Client: My target is the chi subunit of DNA polymerase III from Methylococcaceae: MPRIDFYLLPGADAYQRRLTACKLIEKAYRQGHRVYLRTASPEETQSLDNLLWTFRQGSFVPHEVAGPPSAPTEAPVMLGHGPAPLAMNDVLVNLGTQVPEDYARFERVAEFIDEDEAVKRAGRARYKAYKEAGHVPETHKLDIR

My starting minibinder is: SKEDDLNPSTPEMTAALLAFKKAKYKELKGLGFSADEIREIGDVASRKYVKKLRREARARGVKVKKKNQ

Predicted complex (target, then binder):
């Protein structure tokens, strides 16, 4: 059963939510974890692909946009709006609106909620779904300046 | 702080950094380095590139001041 962590951000800024995900991805990557970033759309995938290169000037997070789930994974960080490559089972970072269909395969799931009403509503629905599936999600209030 | 690393000073510097890191990753992967090797080499290259951009900005500032004398 995955460990599920919900990160609660102040404010309604999608950029801050995405930036927070990038920081978490870098931390996990540097600790030796493999990470799949699930985005909400192809457009968000492209934005995060670029942001992972630029969010921190002096760091380098090797990453690739995922192909089909059966394709080989060649980077420690992969991202896409669809299911993760079958070989990935460590850290799932979810920026999508729904519970990822493949979440149970992972050791850890990171979830993000901010003050945007649609994001908050969808995030509460995911929190409830995880509880109904028998998980005990942890909640972390973040102070983003 | 890490906030200075998170906010490139201009859109031009952001675009340059994006292009540099994407090209560097493609180069290193093409040479067959592992993901861990790519991280180490890419980190060093990225820091060096940022220092180069900062040195170029300082040198232009020095040249501008001398011109105005």
């Amino acid at each position: 059963m995955p460990r599920i962590d919900f990160y609660l951000l102040p404010g309604a800024d999608a950029y801050q939510r995405r930036l927070t995900a990038c920081k978490l991805i870098e931390k996990a990557y540097r600790q030796g974890h493999r990470v799949y970033l699930r985005t909400a759309s192809p457009e968000e995938t492209q934005s995060l692909d670029n942001l992972l290169w630029t969010f921190r000037q002096g760091s380098f997070v090797p990453h690739e946009v995922a192909g089909p789930p059966s394709a080989p994974t060649e980077a420690p960080v992969m991202l896409g709006h669809g299911p993760a490559p079958l070989a990935m089972n460590d850290v799932l970072v979810n920026l999508g609106t729904q519970v990822p269909e493949d979440y149970a395969r992972f050791e850890r799931v990171a979830e993000f909620i901010d003050e945007d009403e649609a994001v908050k509503r969808a995030g509460r629905a995911r929190y409830k779904a995880y509880k109904e599936a028998g998980h005990v999600p942890e909640t972390h209030k973040l102070d983003i300046r | 702080s890490k906030e200075d690393d998170l906010n490139p000073s201009t859109p031009e510097m952001t675009a340059a950094l994006l292009a540099f890191k994407k090209a560097k990753y493609k180069e290193l992967k093409g040479l067959g380095f592992s993901a861990d090797e790519i991280r180490e080499i890419g980190d060093v290259a990225s820091r060096k590139y940022v220092k180069k951009l900062r040195r170029e900005a300082r040198a232009r500032g020095v040249k501008v001041k001398k011109k105005n004398q």

How does it sit?

Consultant: Its second and third helices lie against the target's 56–62 loop and the helices bearing target W53 and Y29. All structures and binding effects here are computed, not measured.

Client: The first trial makes binder substitutions R39Q and D43E in helix 3. R39 touches target Y29 and sits near R30, while D43 pairs with that arginine and hydrogen-bonds to target F60's backbone. Do they affect binding at all?

Consultant: Yes, they strengthen predicted binding, and this becomes the template, the design we build on. Q39 contacts target Y29 and P62, while E43 forms salt bridges with target R30 and R56, despite nearby E26. Less repulsion and better charge pairing may both contribute.

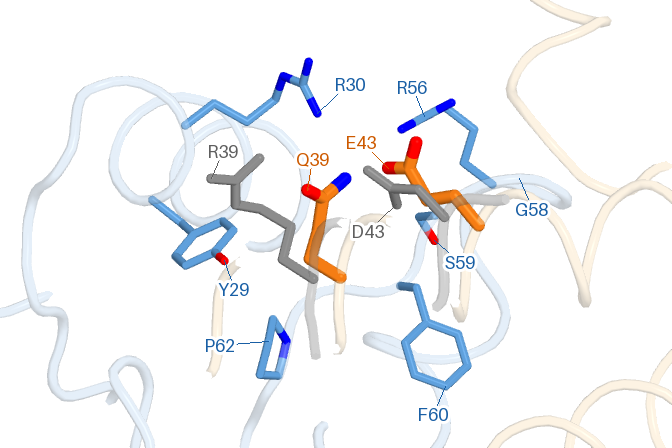
R39Q and D43E near target Y29, R30 and R56, with old side chains gray, new ones orange and target residues blue. Throughout, dashed lines are the polar contacts of just the one model drawn; some don't hold up in repeat predictions, and the text doesn't count them.

Client: Y25 in helix 2 rests against target W53, F60 and P62 and hydrogen-bonds to E64. K29 pairs with target E64 and E74, and R47 grazes target G58. What's the verdict on Y25F, K29N and R47Y?

Consultant: Unfavourable, with much weaker predicted binding. F25 keeps the packing, but the hydrogen bond and salt bridges disappear, and Y47 finds no lasting contact. The target's acidic patch probably needs those partners.

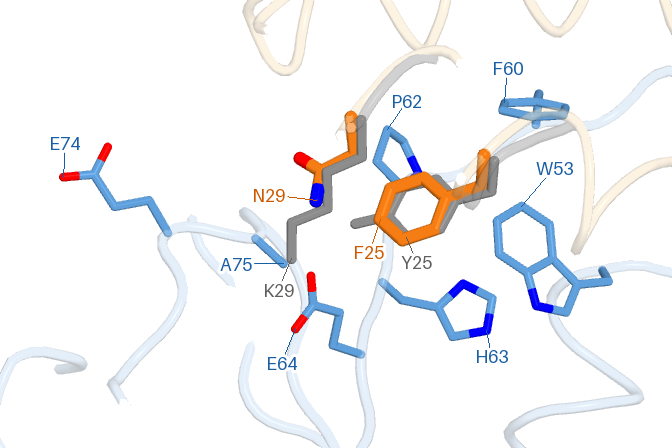
Y25F and K29N near target W53, E64 and E74.

Client: In helix 2, K21 hydrogen-bonds to the backbone of target W53, R56, Q57 and S59, and K24 leans on target F60. Would K21E with K24R be preferred over the template?

Consultant: No, the template is predicted to bind better. Both new residues touch target F60, but K21's hydrogen bonds vanish, presumably because glutamate cannot donate to backbone carbonyls.

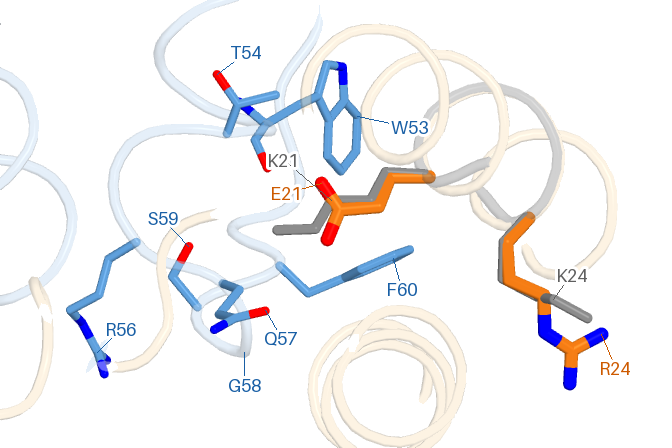
K21E and K24R near target W53 and F60.

Client: Should K21R, Q39M and E43A be avoided? They replace that backbone-binding lysine, the glutamine against target Y29 and P62, and the partner of target R30 and R56.

Consultant: Together, yes: modelled binding drops. R21 keeps the backbone bonds and M39 adds contact with target R30, but A43 forms no salt bridges. That loss could explain it, as could arginine's bulk.

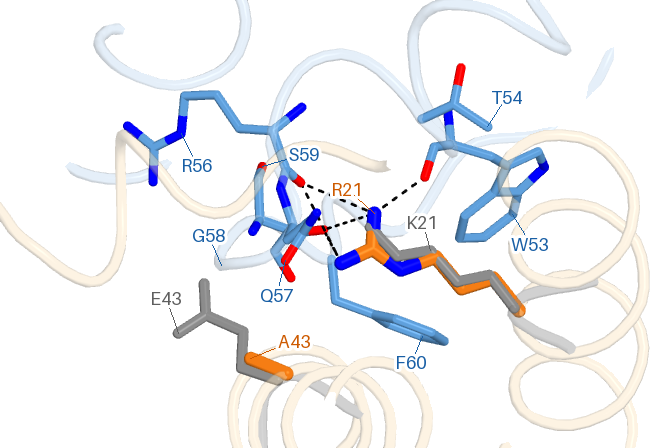
K21R and E43A near target W53, R56 and F60.

Client: Loop residue S9 hydrogen-bonds to target Q57, while E37 and A59 in helix 3 make no lasting contact. Should I worry that S9W, E37T and A59K might wreck binding?

Consultant: No, they are expected to enhance it, and all three join the template. W9 lies against target Q57, while T37 and K59 stay off the interface. Tryptophan's broad surface may help, but its effect isn't isolated.

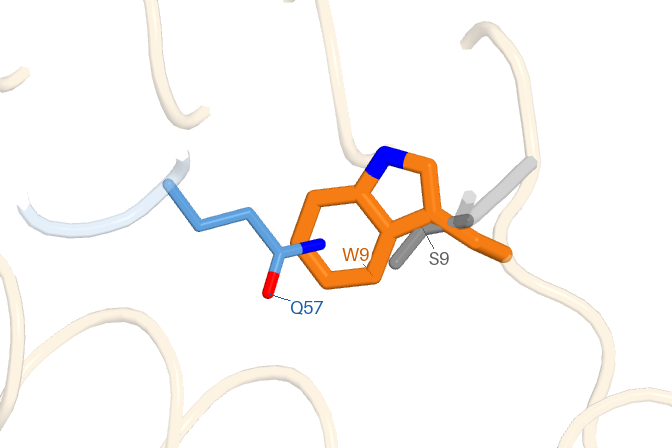
S9W beside target Q57.

Client: S1 is free of the target, and S46 in helix 3 touches target G58. Do S1N and S46A do anything to binding?

Consultant: Not really, the prediction is neutral, so the template stays. N1 remains free and A46 brushes target Q57, suggesting that serine's hydroxyl is dispensable.

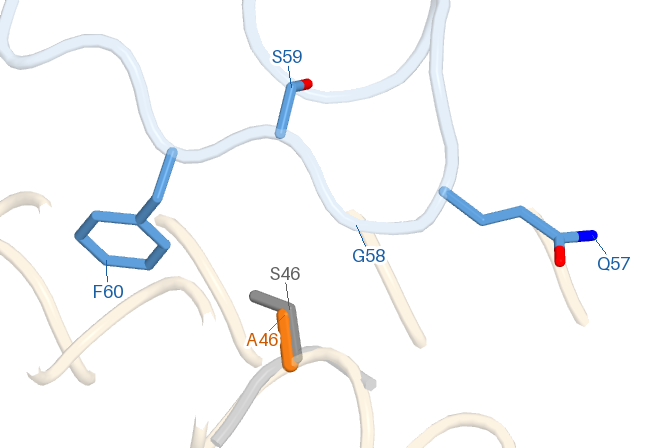
S46A near target Q57 and G58.

Client: What's the verdict on P8V in the binder's loop and G30A in helix 2? Neither original residue holds on to the target.

Consultant: Neutral. Computed binding is unchanged, and neither replacement engages the target.

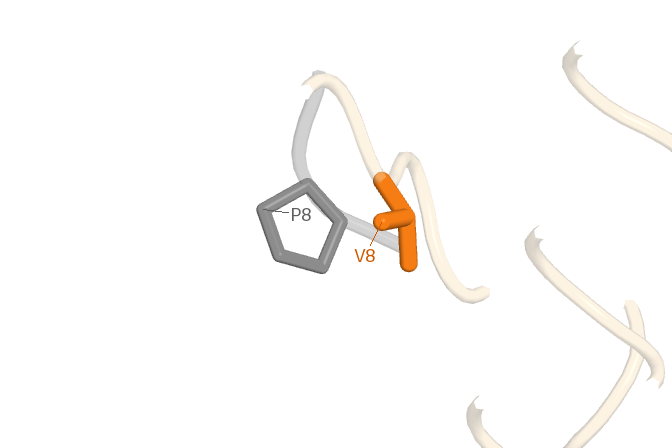
P8V, with no target residue close enough to draw.

Client: Would K24Q with S46A, at the contacts with target F60 and G58, be preferred over the template?

Consultant: No, neither design is predicted to bind better. Q24 still meets target F60, and A46 skims the same loop. Position 24 apparently needs no charge.

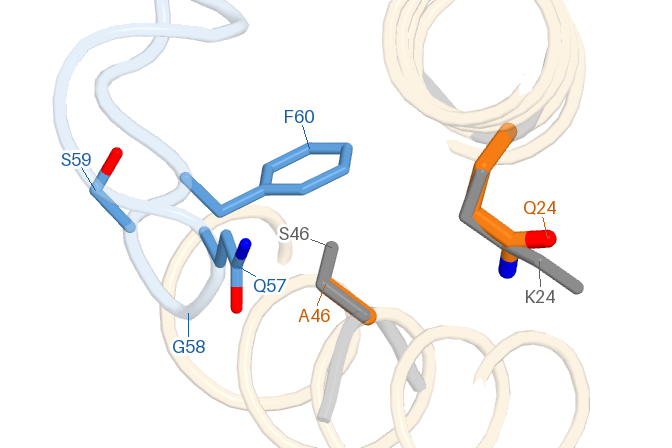
K24Q and S46A near target G58 and F60.

Client: In helix 3, A35 touches target P62 and P76, its backbone and D36 hydrogen-bond to target Y29, and I38 meets target F60. Should A35Y, D36N and I38Y be avoided?

Consultant: Not necessarily, they're neutral in the prediction. Y35 reaches target E74 and A75, and N36 keeps its bond, but Y38 only grazes target F60 and binder K29 loses a salt bridge. Gains and losses may cancel.

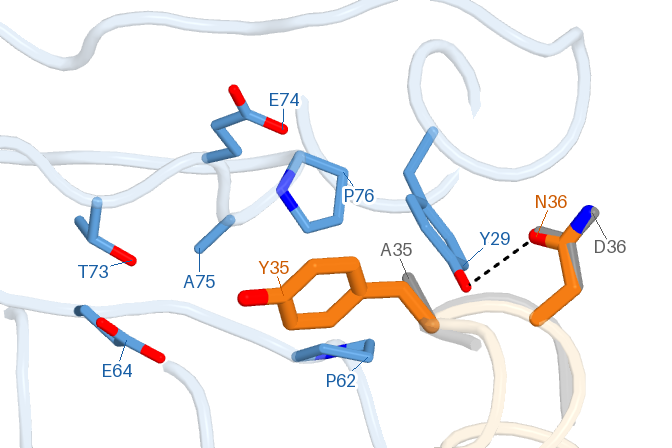
A35Y and D36N near target Y29, E74 and P76.

Client: K21 grips the target loop's backbone, and V50 in helix 3 touches target Q57. Should I worry about K21T with V50L?

Consultant: Yes, binding is predicted to worsen. L50 keeps its contact, and T21 touches target W53 and F60, but threonine seems too short to make the backbone bonds.

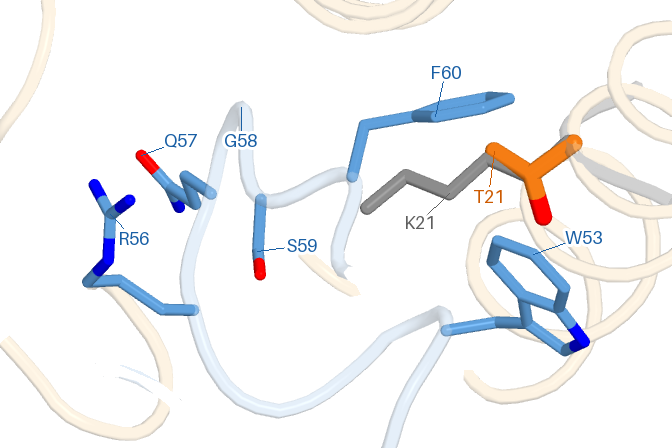
K21T near target W53, R56, Q57 and S59.

Client: E27 in helix 2 has no regular target partner, and S46 sits against target G58. Do E27I and S46A change binding at all?

Consultant: Not really, modelled binding is about level. I27 stays uninvolved and A46 lightly touches the target loop, so alanine again looks tolerable there.

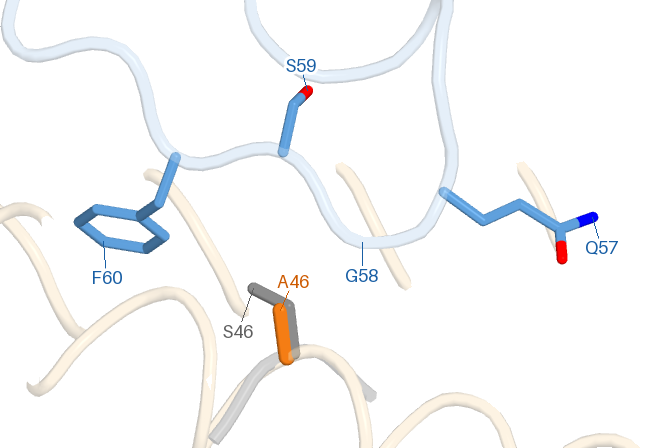
S46A beside target Q57 through F60.

Client: What's the verdict on Y25H with Q39M? Y25 spans target W53, F60 and P62 and bonds to E64, while Q39 meets target Y29 and P62.

Consultant: Neutral, with predicted binding unchanged. H25 loses target E64 but keeps the other contacts, and M39 adds target R30 and V61. Either that hydrogen bond is dispensable or the extra packing compensates.

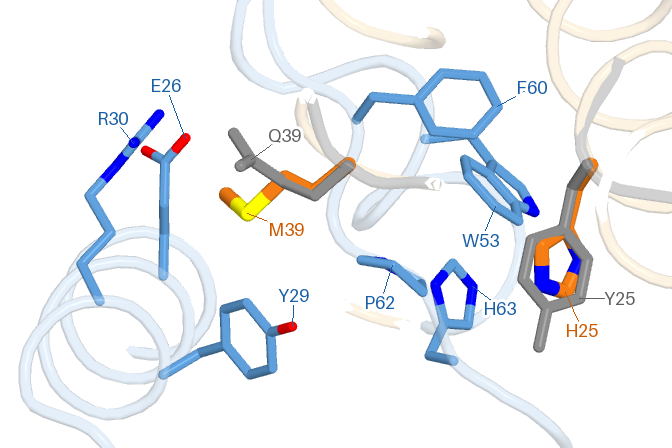
Y25H and Q39M near target Y29, W53 and P62.

Client: In helix 2, L17 touches target Q57, and L18 covers target N50, W53 and T54. E43 pairs with the target arginines. Would L17R, L18H and E43W be preferred over the template?

Consultant: No, the template is predicted to bind far better. R17 hydrogen-bonds to target T54's backbone, H18 to target N50, and W43 to target G58's backbone. These bonds probably cannot make up for losing the salt bridges and the nonpolar leucines.

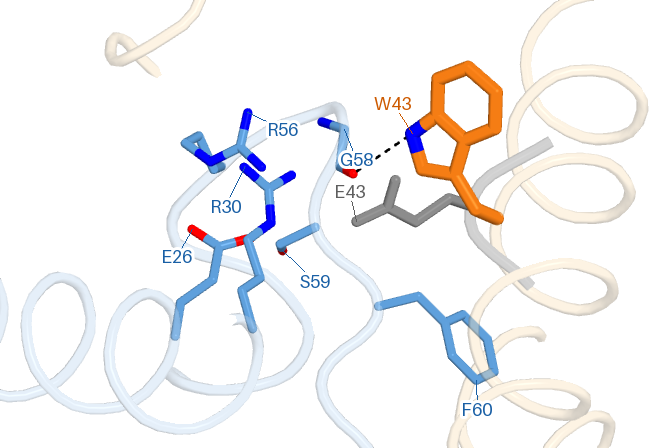
E43W near target R30, R56 and G58.

Client: Should W9N, L18S and S46I be avoided? The present residues touch target Q57, the target's W53 helix and target G58, respectively.

Consultant: As a set, yes: computed binding falls. N9 hydrogen-bonds to target Q57 and I46 meets target F60, but S18 hardly reaches the helix. Lost hydrophobic coverage is plausible, though no single substitution can be blamed.

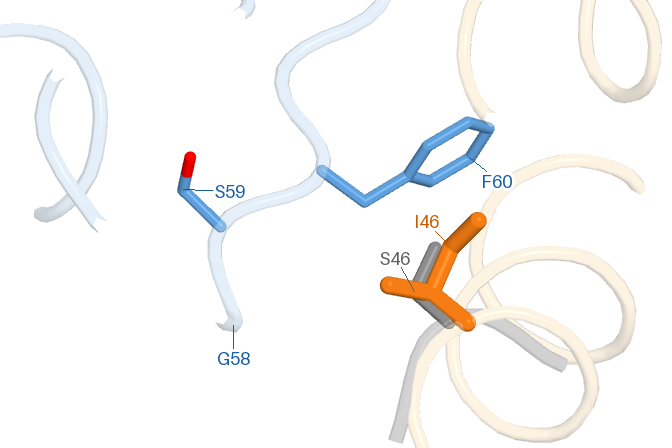
S46I near target G58 and F60, with the old binder laid onto the new pose.

Client: K24 rests on target F60, G42 in helix 3 just brushes it, and A35's backbone bonds to target Y29. Might K24F, A35P and G42A wreck binding?

Consultant: They are predicted to weaken it. A42 settles against target F60, but F24 leaves it, and E43 loses target R56. P35 also loses the backbone bond, probably because proline has no amide hydrogen. Any of these could contribute.

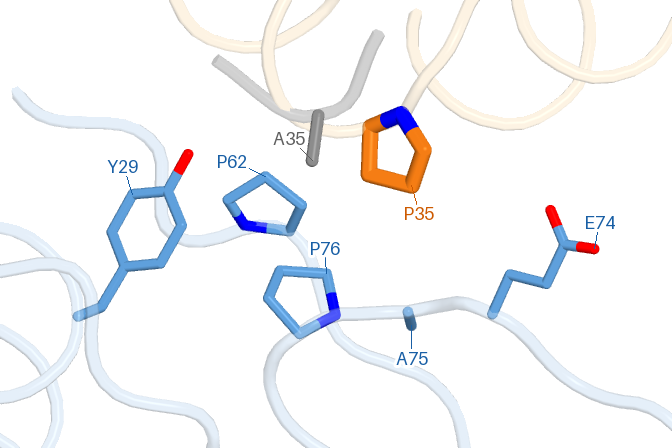
A35P near target Y29, P62 and P76.

Client: Along helix 2, T14 touches target T54, K22 bonds to target N50 and lies on W53, and Y25 spans target W53, F60, P62 and E64. Do T14K, K22I and Y25T affect binding?

Consultant: Yes, they greatly weaken predicted binding. The variant can't be placed reliably, so there are no new contacts to explain it. Losing the ring at 25 is one possibility.

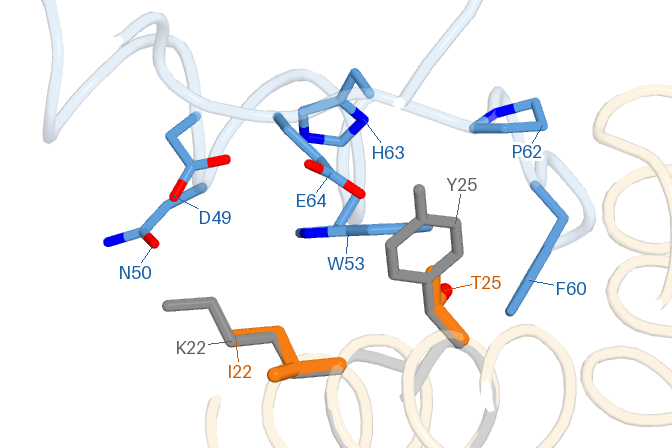
Y25T and K22I near target N50, W53 and E64, with the variant laid onto the template's pose.

Client: What's the verdict on L18S, K21I and A35Y? L18 covers the target's W53 helix, K21 holds the adjoining backbone, and A35 meets target Y29, P62 and P76.

Consultant: Unfavourable, with weaker binding expected. Y35 bonds to target A75's backbone, but S18 makes only glancing contact and I21 lacks lysine's hydrogen bonds. Those losses probably outweigh the gain.

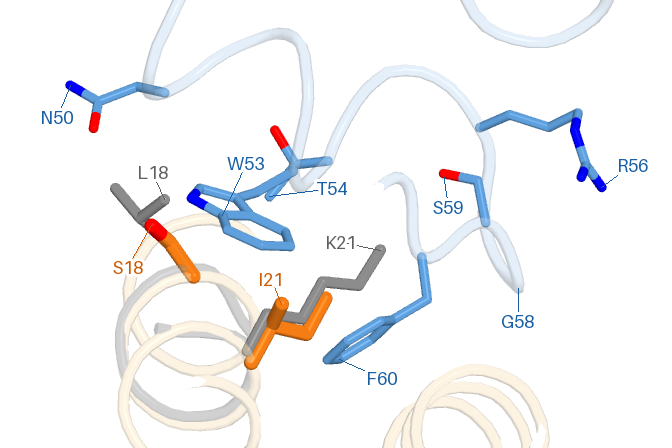
K21I and L18S near target N50, W53 and F60.

Client: Which design comes out best overall?

Consultant: The template carrying S9W, E37T, R39Q, D43E and A59K. It has a confidently modelled interface and is predicted to bind far better than the start.

Its sequence is: SKEDDLNPWTPEMTAALLAFKKAKYKELKGLGFSADTIQEIGEVASRKYVKKLRREARKRGVKVKKKNQ

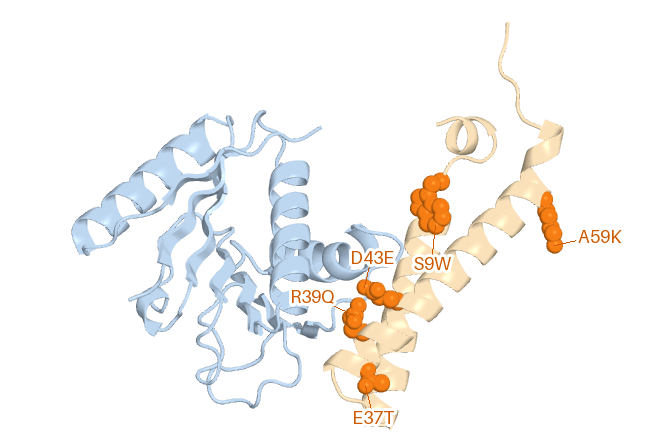
The final complex, with the target pale blue, the binder pale orange and the substituted side chains as orange spheres.

Client: So what does this target want from a binder?

Consultant: The predictions favour lysine at binder position 21, donating hydrogen bonds to the target loop's backbone. Every variant replacing it fares worse, although each carries other substitutions. Around it, they favour leucine at 18 and a ring at 25 against target W53, and possibly tryptophan at 9 against target Q57.

On the flanks, they favour complementary charges: binder K29 facing target E64 and E74, binder E43 facing target R30 and R56, and an uncharged residue at 39. Glutamine at 24 and alanine at 46 appear tolerated. They argue against shrinking L18 or stripping either flank of its salt bridges and, less firmly, against proline at 35.